A protein surface crowded with arginines and lysines poses a chemical problem: a binder must accommodate those charges while also fitting the tyrosines and hydrophobic side chains among them. The target here is the protein component of bacterial ribonuclease P.

Target sequence: MGRYSFEKKWKVRKRQHYQAIYQEGRRLHSRNFVIVLRENSEGTVRFGITVGKKVGNAVKRNRIKRLLREYFRLNRDAFRGSTDIVVIARKDISSLNYRDVSSELNAVLKGR

Starting minibinder: SEEEELEKLMGDPEAFNIIKTIFRILDVSAKSDEDDAIDMVEVFFEHFGLDPKKYEKQIRKVVKAMMKAQ

Predicted starting complex, target first:
């Protein structure tokens, strides 16, 4: 069960789960992201990332995906309960570094 | 109804429902960037396992019409 199995545990994978999250989930907004949250019955937190083409070329989009994955990896234990979280990036945020992403998401997701 | 006509134009009720969902989640309005809305619809189609190239013309028409109806 290597790293591939571990990644599946933390990832929103099923089409029907994405549909439920987007249709029924609670929306939160930050300066650069739209975040959709929905309780699940899986006993764990799961993360999804959506990056629009307006964010930039493939290099820029992959960089933002990596920053967001790193944020979730480093902060997954801070998210208690059974919650699906999808973060949507839709504009050019190529100037953001990890500290910027972490600060912005903490302010929204950690109850401030 | 206008919604029924847009659904028929899309040719797929699931695909049309995805577009409606995007408009709601991202607060798409008449003032929004049309190309950004189309881009996000195509990205979400991929998430839902639909080929956006199959629906390319319909997506453009439906998004444009829905933005005008805002």
């Amino acid at each position: 069960m290597g790293r591939y199995s571990f990644e599946k545990k933390w990832k929103v994978r099923k089409r029907q789960h994405y549909q439920a999250i987007y249709q029924e989930g609670r929306r939160l907004h930050s300066r650069n992201f739209v975040i959709v949250l929905r309780e699940n019955s899986e006993g764990t937190v799961r993360f999804g990332i959506t990056v629009g083409k307006k964010v930039g070329n493939a290099v820029k989009r992959n960089r933002i995906k990596r920053l967001l994955r790193e944020y979730f990896r480093l902060n997954r234990d801070a998210f208690r309960g059974s919650t699906d979280i999808v973060v949507i990036a839709r504009k050019d945020i190529s100037s953001l570094n990890y500290r910027d992403v972490s600060s912005e998401l903490n302010a929204v997701l950690k109850g401030r | 109804s206008e919604e029924e006509e847009l659904e028929k134009l899309m040719g797929d009720p699931e695909a049309f429902n995805i577009i409606k969902t995007i408009f709601r989640i991202l607060d798409v309005s008449a003032k929004s960037d049309e190309d950004d809305a189309i881009d996000m619809v195509e990205v979400f189609f991929e998430h839902f396992g639909l080929d956006p190239k199959k629906y390319e013309k319909q997506i453009r028409k439906v998004v444009k019409a829905m933005m005008k109806a805002q």

Every structure and every shift in binding described below comes from calculation, with nothing measured.

The binder presents helix 2, helix 3 and the loop between them to the target's helices and strands. Each variant is built on, and compared with, the template, meaning the leading design at that point. All changes are in the binder.

## Variant 1: three scattered positions

I25V, L50M and A69M together leave predicted affinity essentially unchanged. In helix 2, the smaller Val25 still touches target Tyr22, though the backbone hydrogen bond to target Arg27 is absent. Binder positions 50 (a loop) and 69 (helix 4) make no lasting target contact before or after. The starting design remains the template.

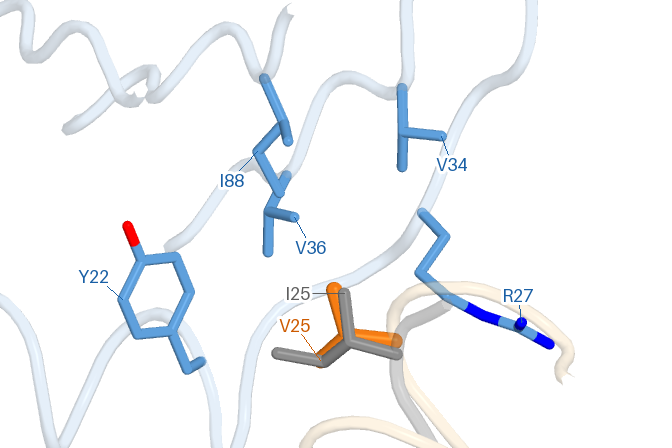
I25V near target Tyr22 and Arg27, with the old side chain gray, the new one orange and target residues blue. Here and below, any dashes link polar atoms that lie close in one sampled model; the text goes by what most predictions agree on, which may be fewer bonds.

## Variant 2: the connecting loop

D27Y brings a predicted loss. Binder Asp27 forms a salt bridge with target Arg27, whereas tyrosine only rests against that arginine and target His29. Binder Phe48 also loses its backbone hydrogen bond to target Arg15. Ring contact seems a poor substitute for the charge pair.

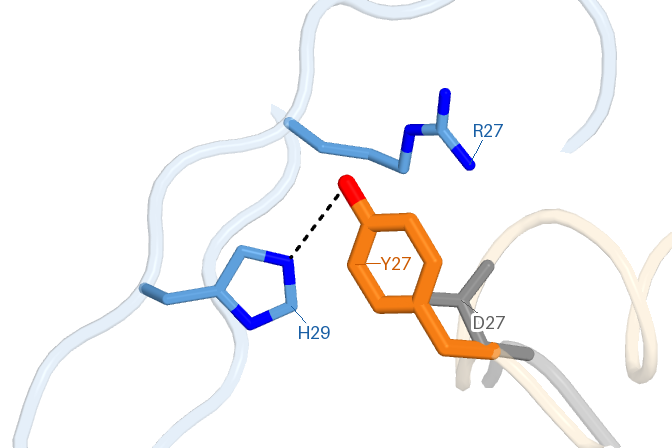
D27Y beside target Arg27 and His29.

## Variant 3: both helices and the loop

With I25V, L26R, D27Y and D39E, predicted affinity falls. No reliable binding arrangement emerges, so the new contacts are unknown. D27Y is already unfavorable alone, and L26R puts a positive charge where leucine meets target Val34, Ile88 and Arg90. Either could contribute.

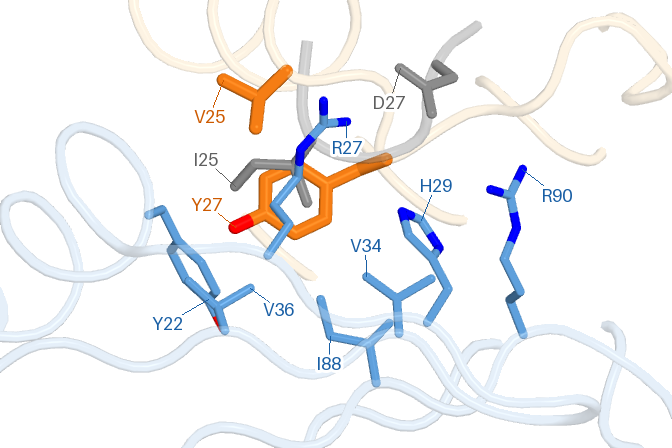
I25V and D27Y, overlaid on the earlier design's pose, near target Tyr22, Arg27 and His29.

## Variant 4: phenylalanine at 26

L26F is disfavored by the calculation. Binder Leu26, in helix 2, nestles against target Val34, Ile88 and Arg90, and its backbone hydrogen-bonds to that arginine. With phenylalanine, the binder cannot be placed with confidence. The ring is hydrophobic too, but may be too bulky or rigid.

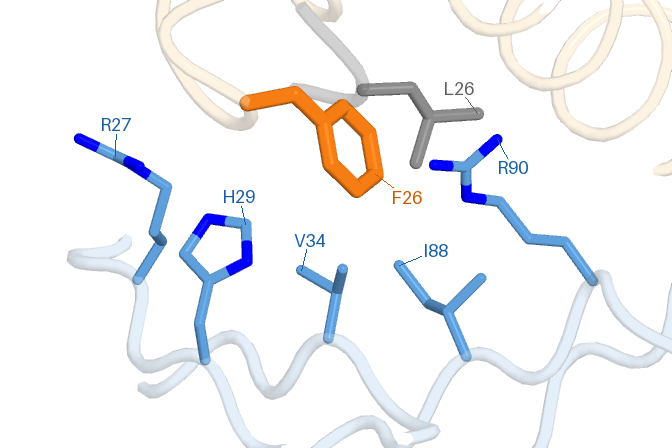
L26F among target Val34, Ile88 and Arg90.

## Variant 5: histidine at 24

R24H underperforms in silico. Binder Arg24, in helix 2, hydrogen-bonds to target Arg27 through its backbone, which histidine could in principle also do. Yet the modelled pose becomes uncertain, and the contacts do not explain why.

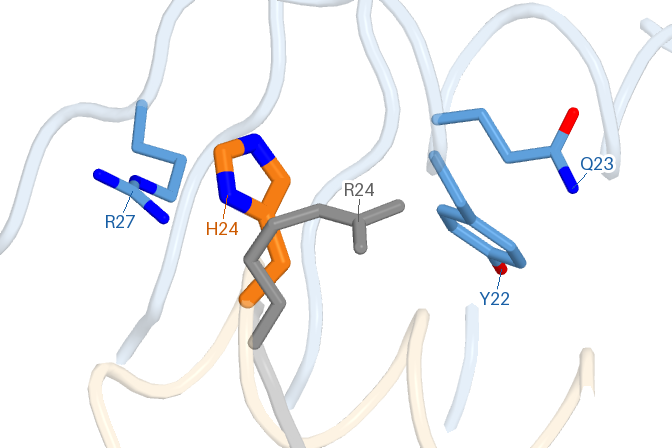
R24H near target Tyr22, Gln23 and Arg27.

## Variant 6: the loop and helix 3

Predicted affinity decreases with D27E, D36Q, M40D and H47I, and no dependable complex is obtained. Gln36 lacks the charge that pairs Asp36 with target Arg90, and Ile47 lacks the polar group through which His47 bonds to target Thr50. Asp40 brings charge where methionine grazes target Ile88. No single cause can be isolated.

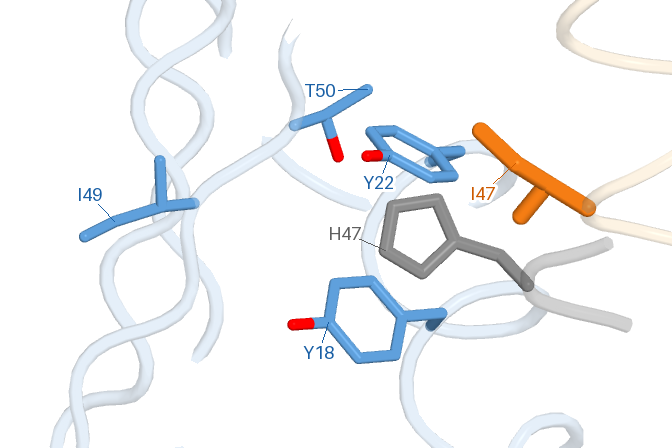
H47I near target Tyr18, Tyr22 and Thr50.

## Variant 7: tryptophan at 26

L26W gives a predicted loss. As with phenylalanine, the fit of leucine against target Val34, Ile88 and Arg90 gives way to an unresolved pose. The two results suggest that this spot has little room for an aromatic ring.

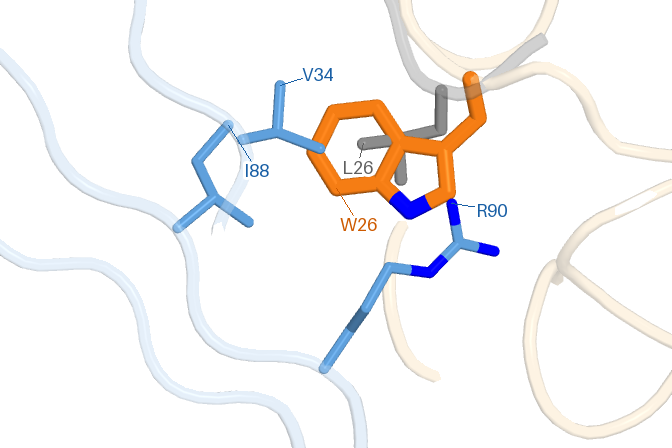
L26W, overlaid on the earlier design's pose, with target Val34, Ile88 and Arg90.

## Variant 8: glutamine at 47

H47Q yields a predicted gain. In helix 3, His47 touches target Tyr18 and hydrogen-bonds to target Thr50. Glutamine keeps both interactions, fits against Thr50 and adds a hydrogen bond to target Tyr22. Its flexible amide, both donor and acceptor, probably reaches the two partners more easily than a ring can. This variant becomes the template.

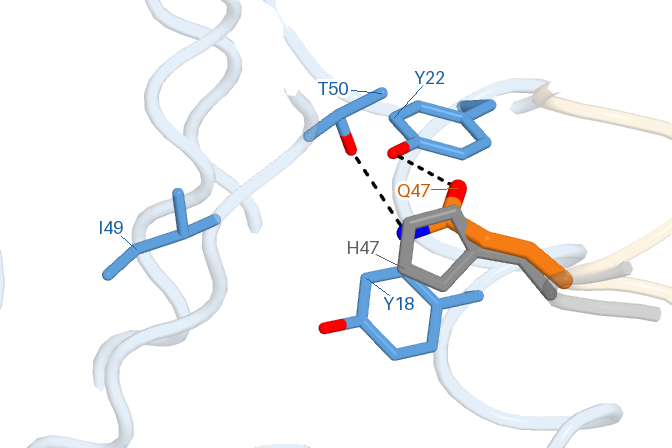
H47Q among target Tyr18, Tyr22 and Thr50.

## Variant 9: position 25 and helix 3

The combination I25V, D36E, V43E and E46K outperforms the template in silico. Val25 still meets target Tyr22, and its backbone bonds to target Arg27. Glu36 preserves aspartate's contact with target Lys54 and salt bridge to target Arg90. Glu43 only brushes target Lys53, which valine leaned against, and position 46 has no persistent partner either way. Acid at 43 may suit the positive surroundings, but the contacts offer no clear explanation. All four changes are carried forward.

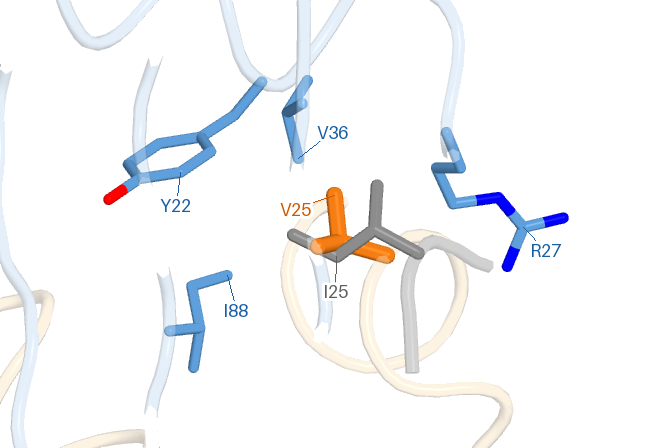
I25V beside target Tyr22, Arg27 and Val36.

## Variant 10: two positions in each helix

E14D, L26V, D39Q and E43M cause a large predicted loss. In helix 2, the shorter Asp14 lacks glutamate's salt bridge to target Arg15, and binder Asp27 also loses its bridge to target Arg27. Val26 and Gln39 keep their predecessors' contacts, while Met43 settles against target Thr50 and Gly52. Weaker charge complementarity is a plausible cause, since two acids are also removed.

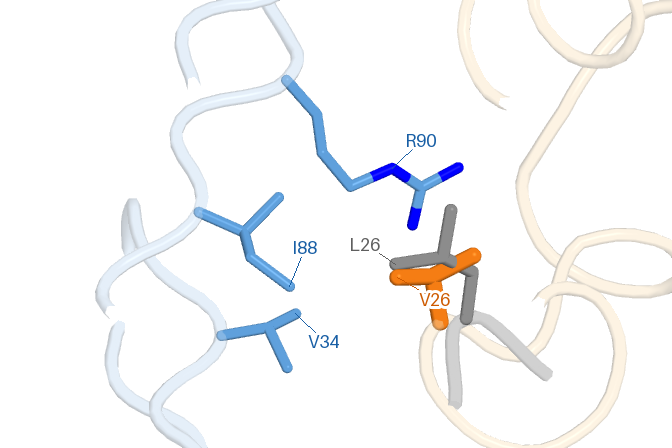
L26V near target Val34, Ile88 and Arg90.

## Variant 11: isoleucine at 40

Predicted affinity falls sharply with M40I. Met40, in helix 3, only skims target Thr50, Gly52 and Ile88, and isoleucine makes no sustained contact. Elsewhere, binder Leu26 gains contact with target Val34, but the binder's Asp27 loses its salt bridge. Branching close to the backbone may disturb how the helices sit.

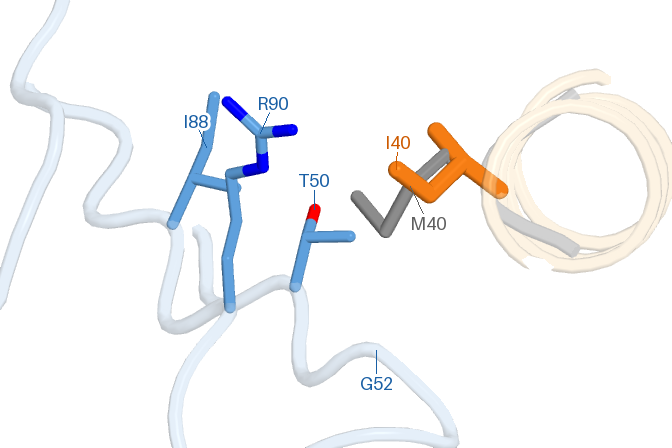
M40I near target Thr50, Gly52 and Ile88.

## Variant 12: positions 24, 39, 44 and 48

R24V, D39Y, F44L and F48E are strongly disfavored by the calculation, which finds no trustworthy pose. In the template, binder Phe44 covers target Tyr22 and Thr50, and binder Phe48 covers target Tyr18, Gln19 and Tyr22. Shrinking one and charging the other probably undermines this cluster. However, Arg24's hydrogen bonds to the target backbone and the acid beside target Lys53 are given up too.

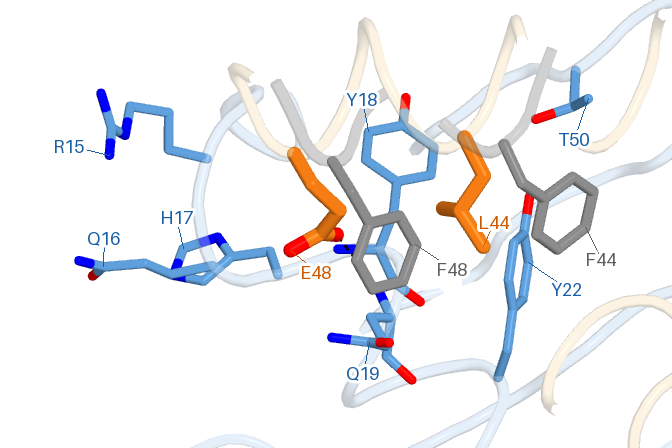
F48E and F44L near target Tyr18, Gln19, Tyr22 and Thr50.

## Variant 13: positions 21, 48 and 69

With T21Q, F48M and A69M, predicted affinity increases. In helix 2, Gln21 retains threonine's contacts with target Tyr22 and Gln23 and adds a hydrogen bond to the latter. Met48 keeps phenylalanine's partners and also engages target Arg15, through packing and a backbone hydrogen bond. Met69 stays off the interface. Reach and flexibility at 21 and 48 may both help, though neither change is tested alone. All three enter the template.

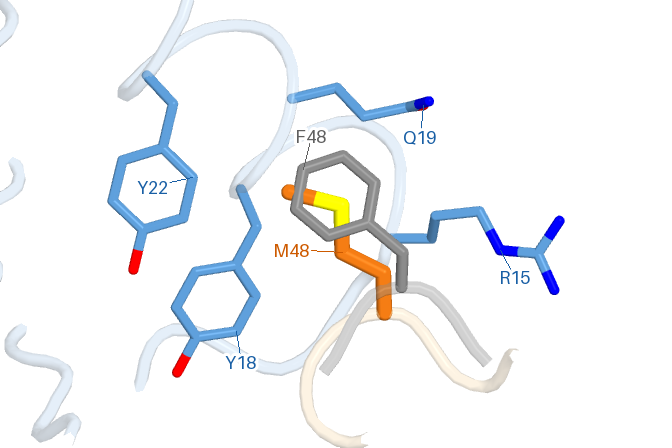
F48M among target Arg15, Tyr18, Gln19 and Tyr22.

## Variant 14: positions 27, 32 and 40

D27G, S32Y and M40I underperform badly in silico. Glycine cannot form the salt bridge to target Arg27. Tyr32 reaches target Arg90 from the loop, where serine had no regular partner, and Ile40 meets target Ile88. Binder Leu26 loses its hold on Ile88 and its backbone bond to Arg90. New bonds to target Lys91 apparently fail to compensate.

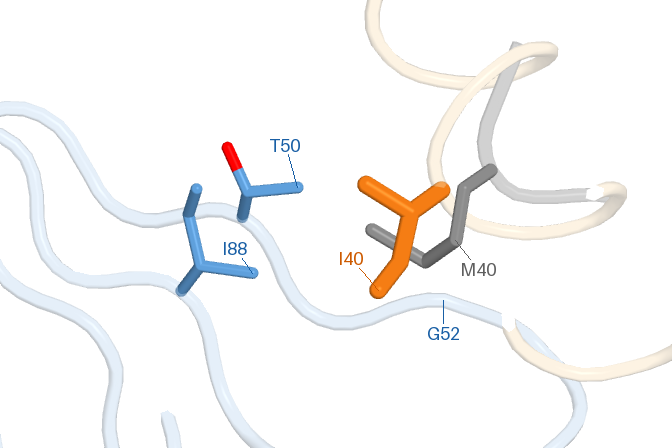
M40I with target Thr50, Gly52 and Ile88.

## Variant 15: position 21 and helix 3

Q21N, E36D, M40L and E43Y lead to a steep fall in predicted affinity. Asn21 lacks the hydrogen bond to target Gln23, while Asp36 keeps the bridge to target Arg90. Leu40 touches target Ile88, and Tyr43 hydrogen-bonds to target Tyr18. The binder shifts, separating its Leu26 from Ile88 and breaking its Arg24 backbone bond to target Arg27. The new contacts seem to come at the expense of established ones.

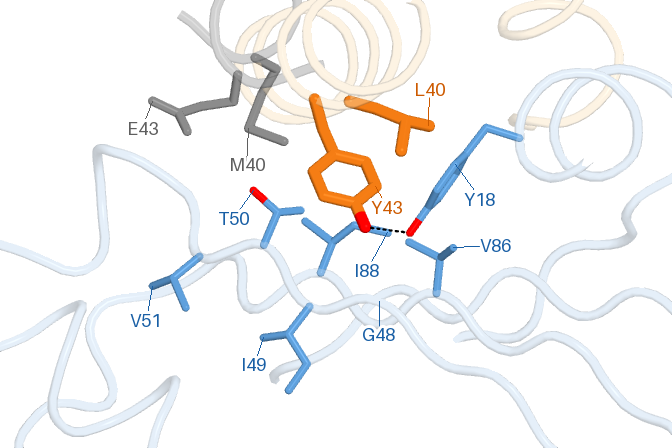
E43Y and M40L near target Tyr18, Thr50, Val86 and Ile88.

## Variant 16: positions 32, 40 and 58

Predicted affinity decreases markedly with S32Y, M40I and Q58K. Tyr32 again meets target Arg90 and Ile40 meets target Ile88, while position 58, in helix 4, remains without a partner. Binder Leu26 leaves Ile88, and binder Gln21 leaves target Tyr22. Asp27 is retained here, so D27G is not needed for a loss of this size.

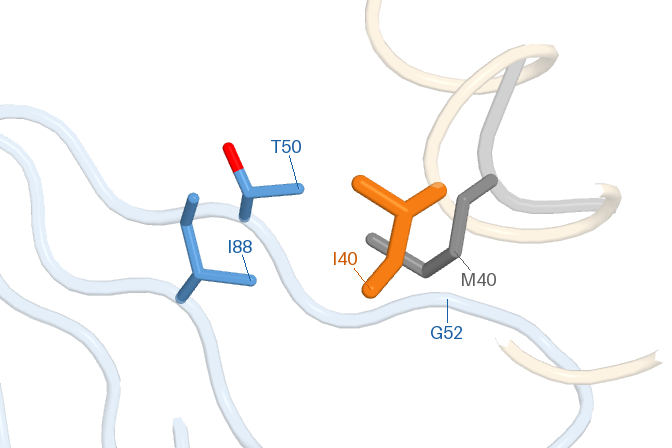
M40I beside target Thr50, Gly52 and Ile88.

## Variant 17: tyrosine at 32

S32Y alone produces a large predicted loss. Unlike serine, the ring lies against target Arg90, while binder Leu26 loses both its packing and its backbone hydrogen bond with that residue. Tyrosine appears to compete with leucine for the same arginine.

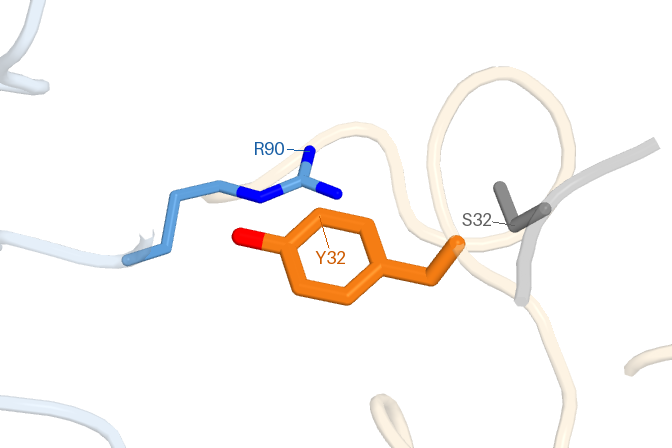
S32Y next to target Arg90.

## Variant 18: position 40 on this template

M40I alone is heavily disfavored by the calculation. Isoleucine presses on target Ile88, which methionine merely grazes, but binder Leu26 loses Ile88 and its bond to target Arg90. Binder Glu14 also loses a hydrogen bond to target Gln19. The details differ from variant 11, yet both suggest that Met40 helps position the rest of the interface.

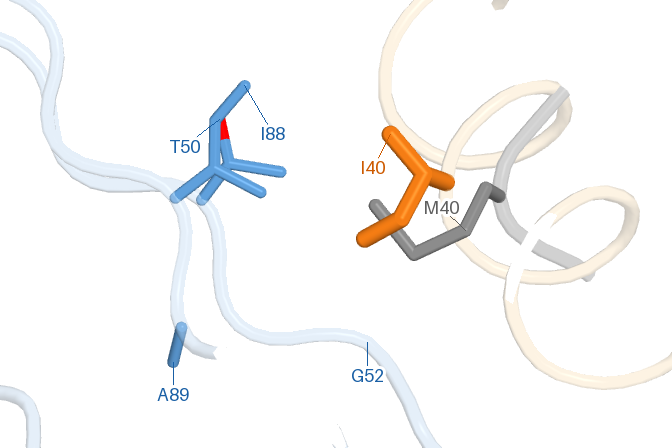
M40I near target Thr50, Gly52, Ile88 and Ala89.

## What the target asks of a binder

The best design overall is variant 13, carrying T21Q, I25V, D36E, V43E, E46K, H47Q, F48M and A69M. It has a confidently modelled interface and far higher predicted affinity than the start.

Final sequence: SEEEELEKLMGDPEAFNIIKQIFRVLDVSAKSDEDEAIDMVEEFFKQMGLDPKKYEKQIRKVVKAMMKMQ

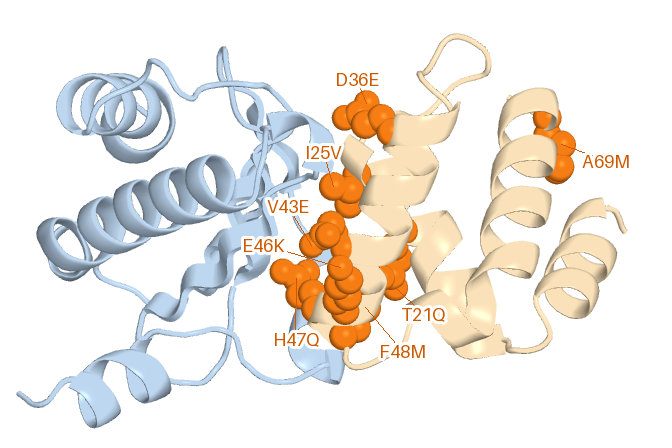
The whole final complex, with the target pale blue, the binder pale orange and side chains that differ from the start as orange spheres.

The predictions favor a binder that surrounds target Tyr18 and Tyr22 with hydrophobic groups and well-placed amides. Val25, Phe44 and Met48 supply the hydrophobic contact. Gln47, the only gain traced to a single change, bonds to target Tyr22 and Thr50, and Gln21 bonds to target Gln23. Binder Leu26 provides an aliphatic fit against target Ile88 and Arg90.

Around this core, the favored design sets acids against the target's positive charges: binder Glu14 with Arg15, Asp27 with Arg27, Asp33 with Lys54, Glu36 with Arg90 and Glu42 with Lys53. Of these acids, only Asp27 is replaced on its own.

The calculations argue against aromatic rings at binder positions 26, 27 and 32, histidine at 24, and isoleucine in place of Met40. Met40 and Ser32 make little or no direct contact, yet replacements that add some can carry a heavy predicted cost, probably by unseating neighbors such as Leu26.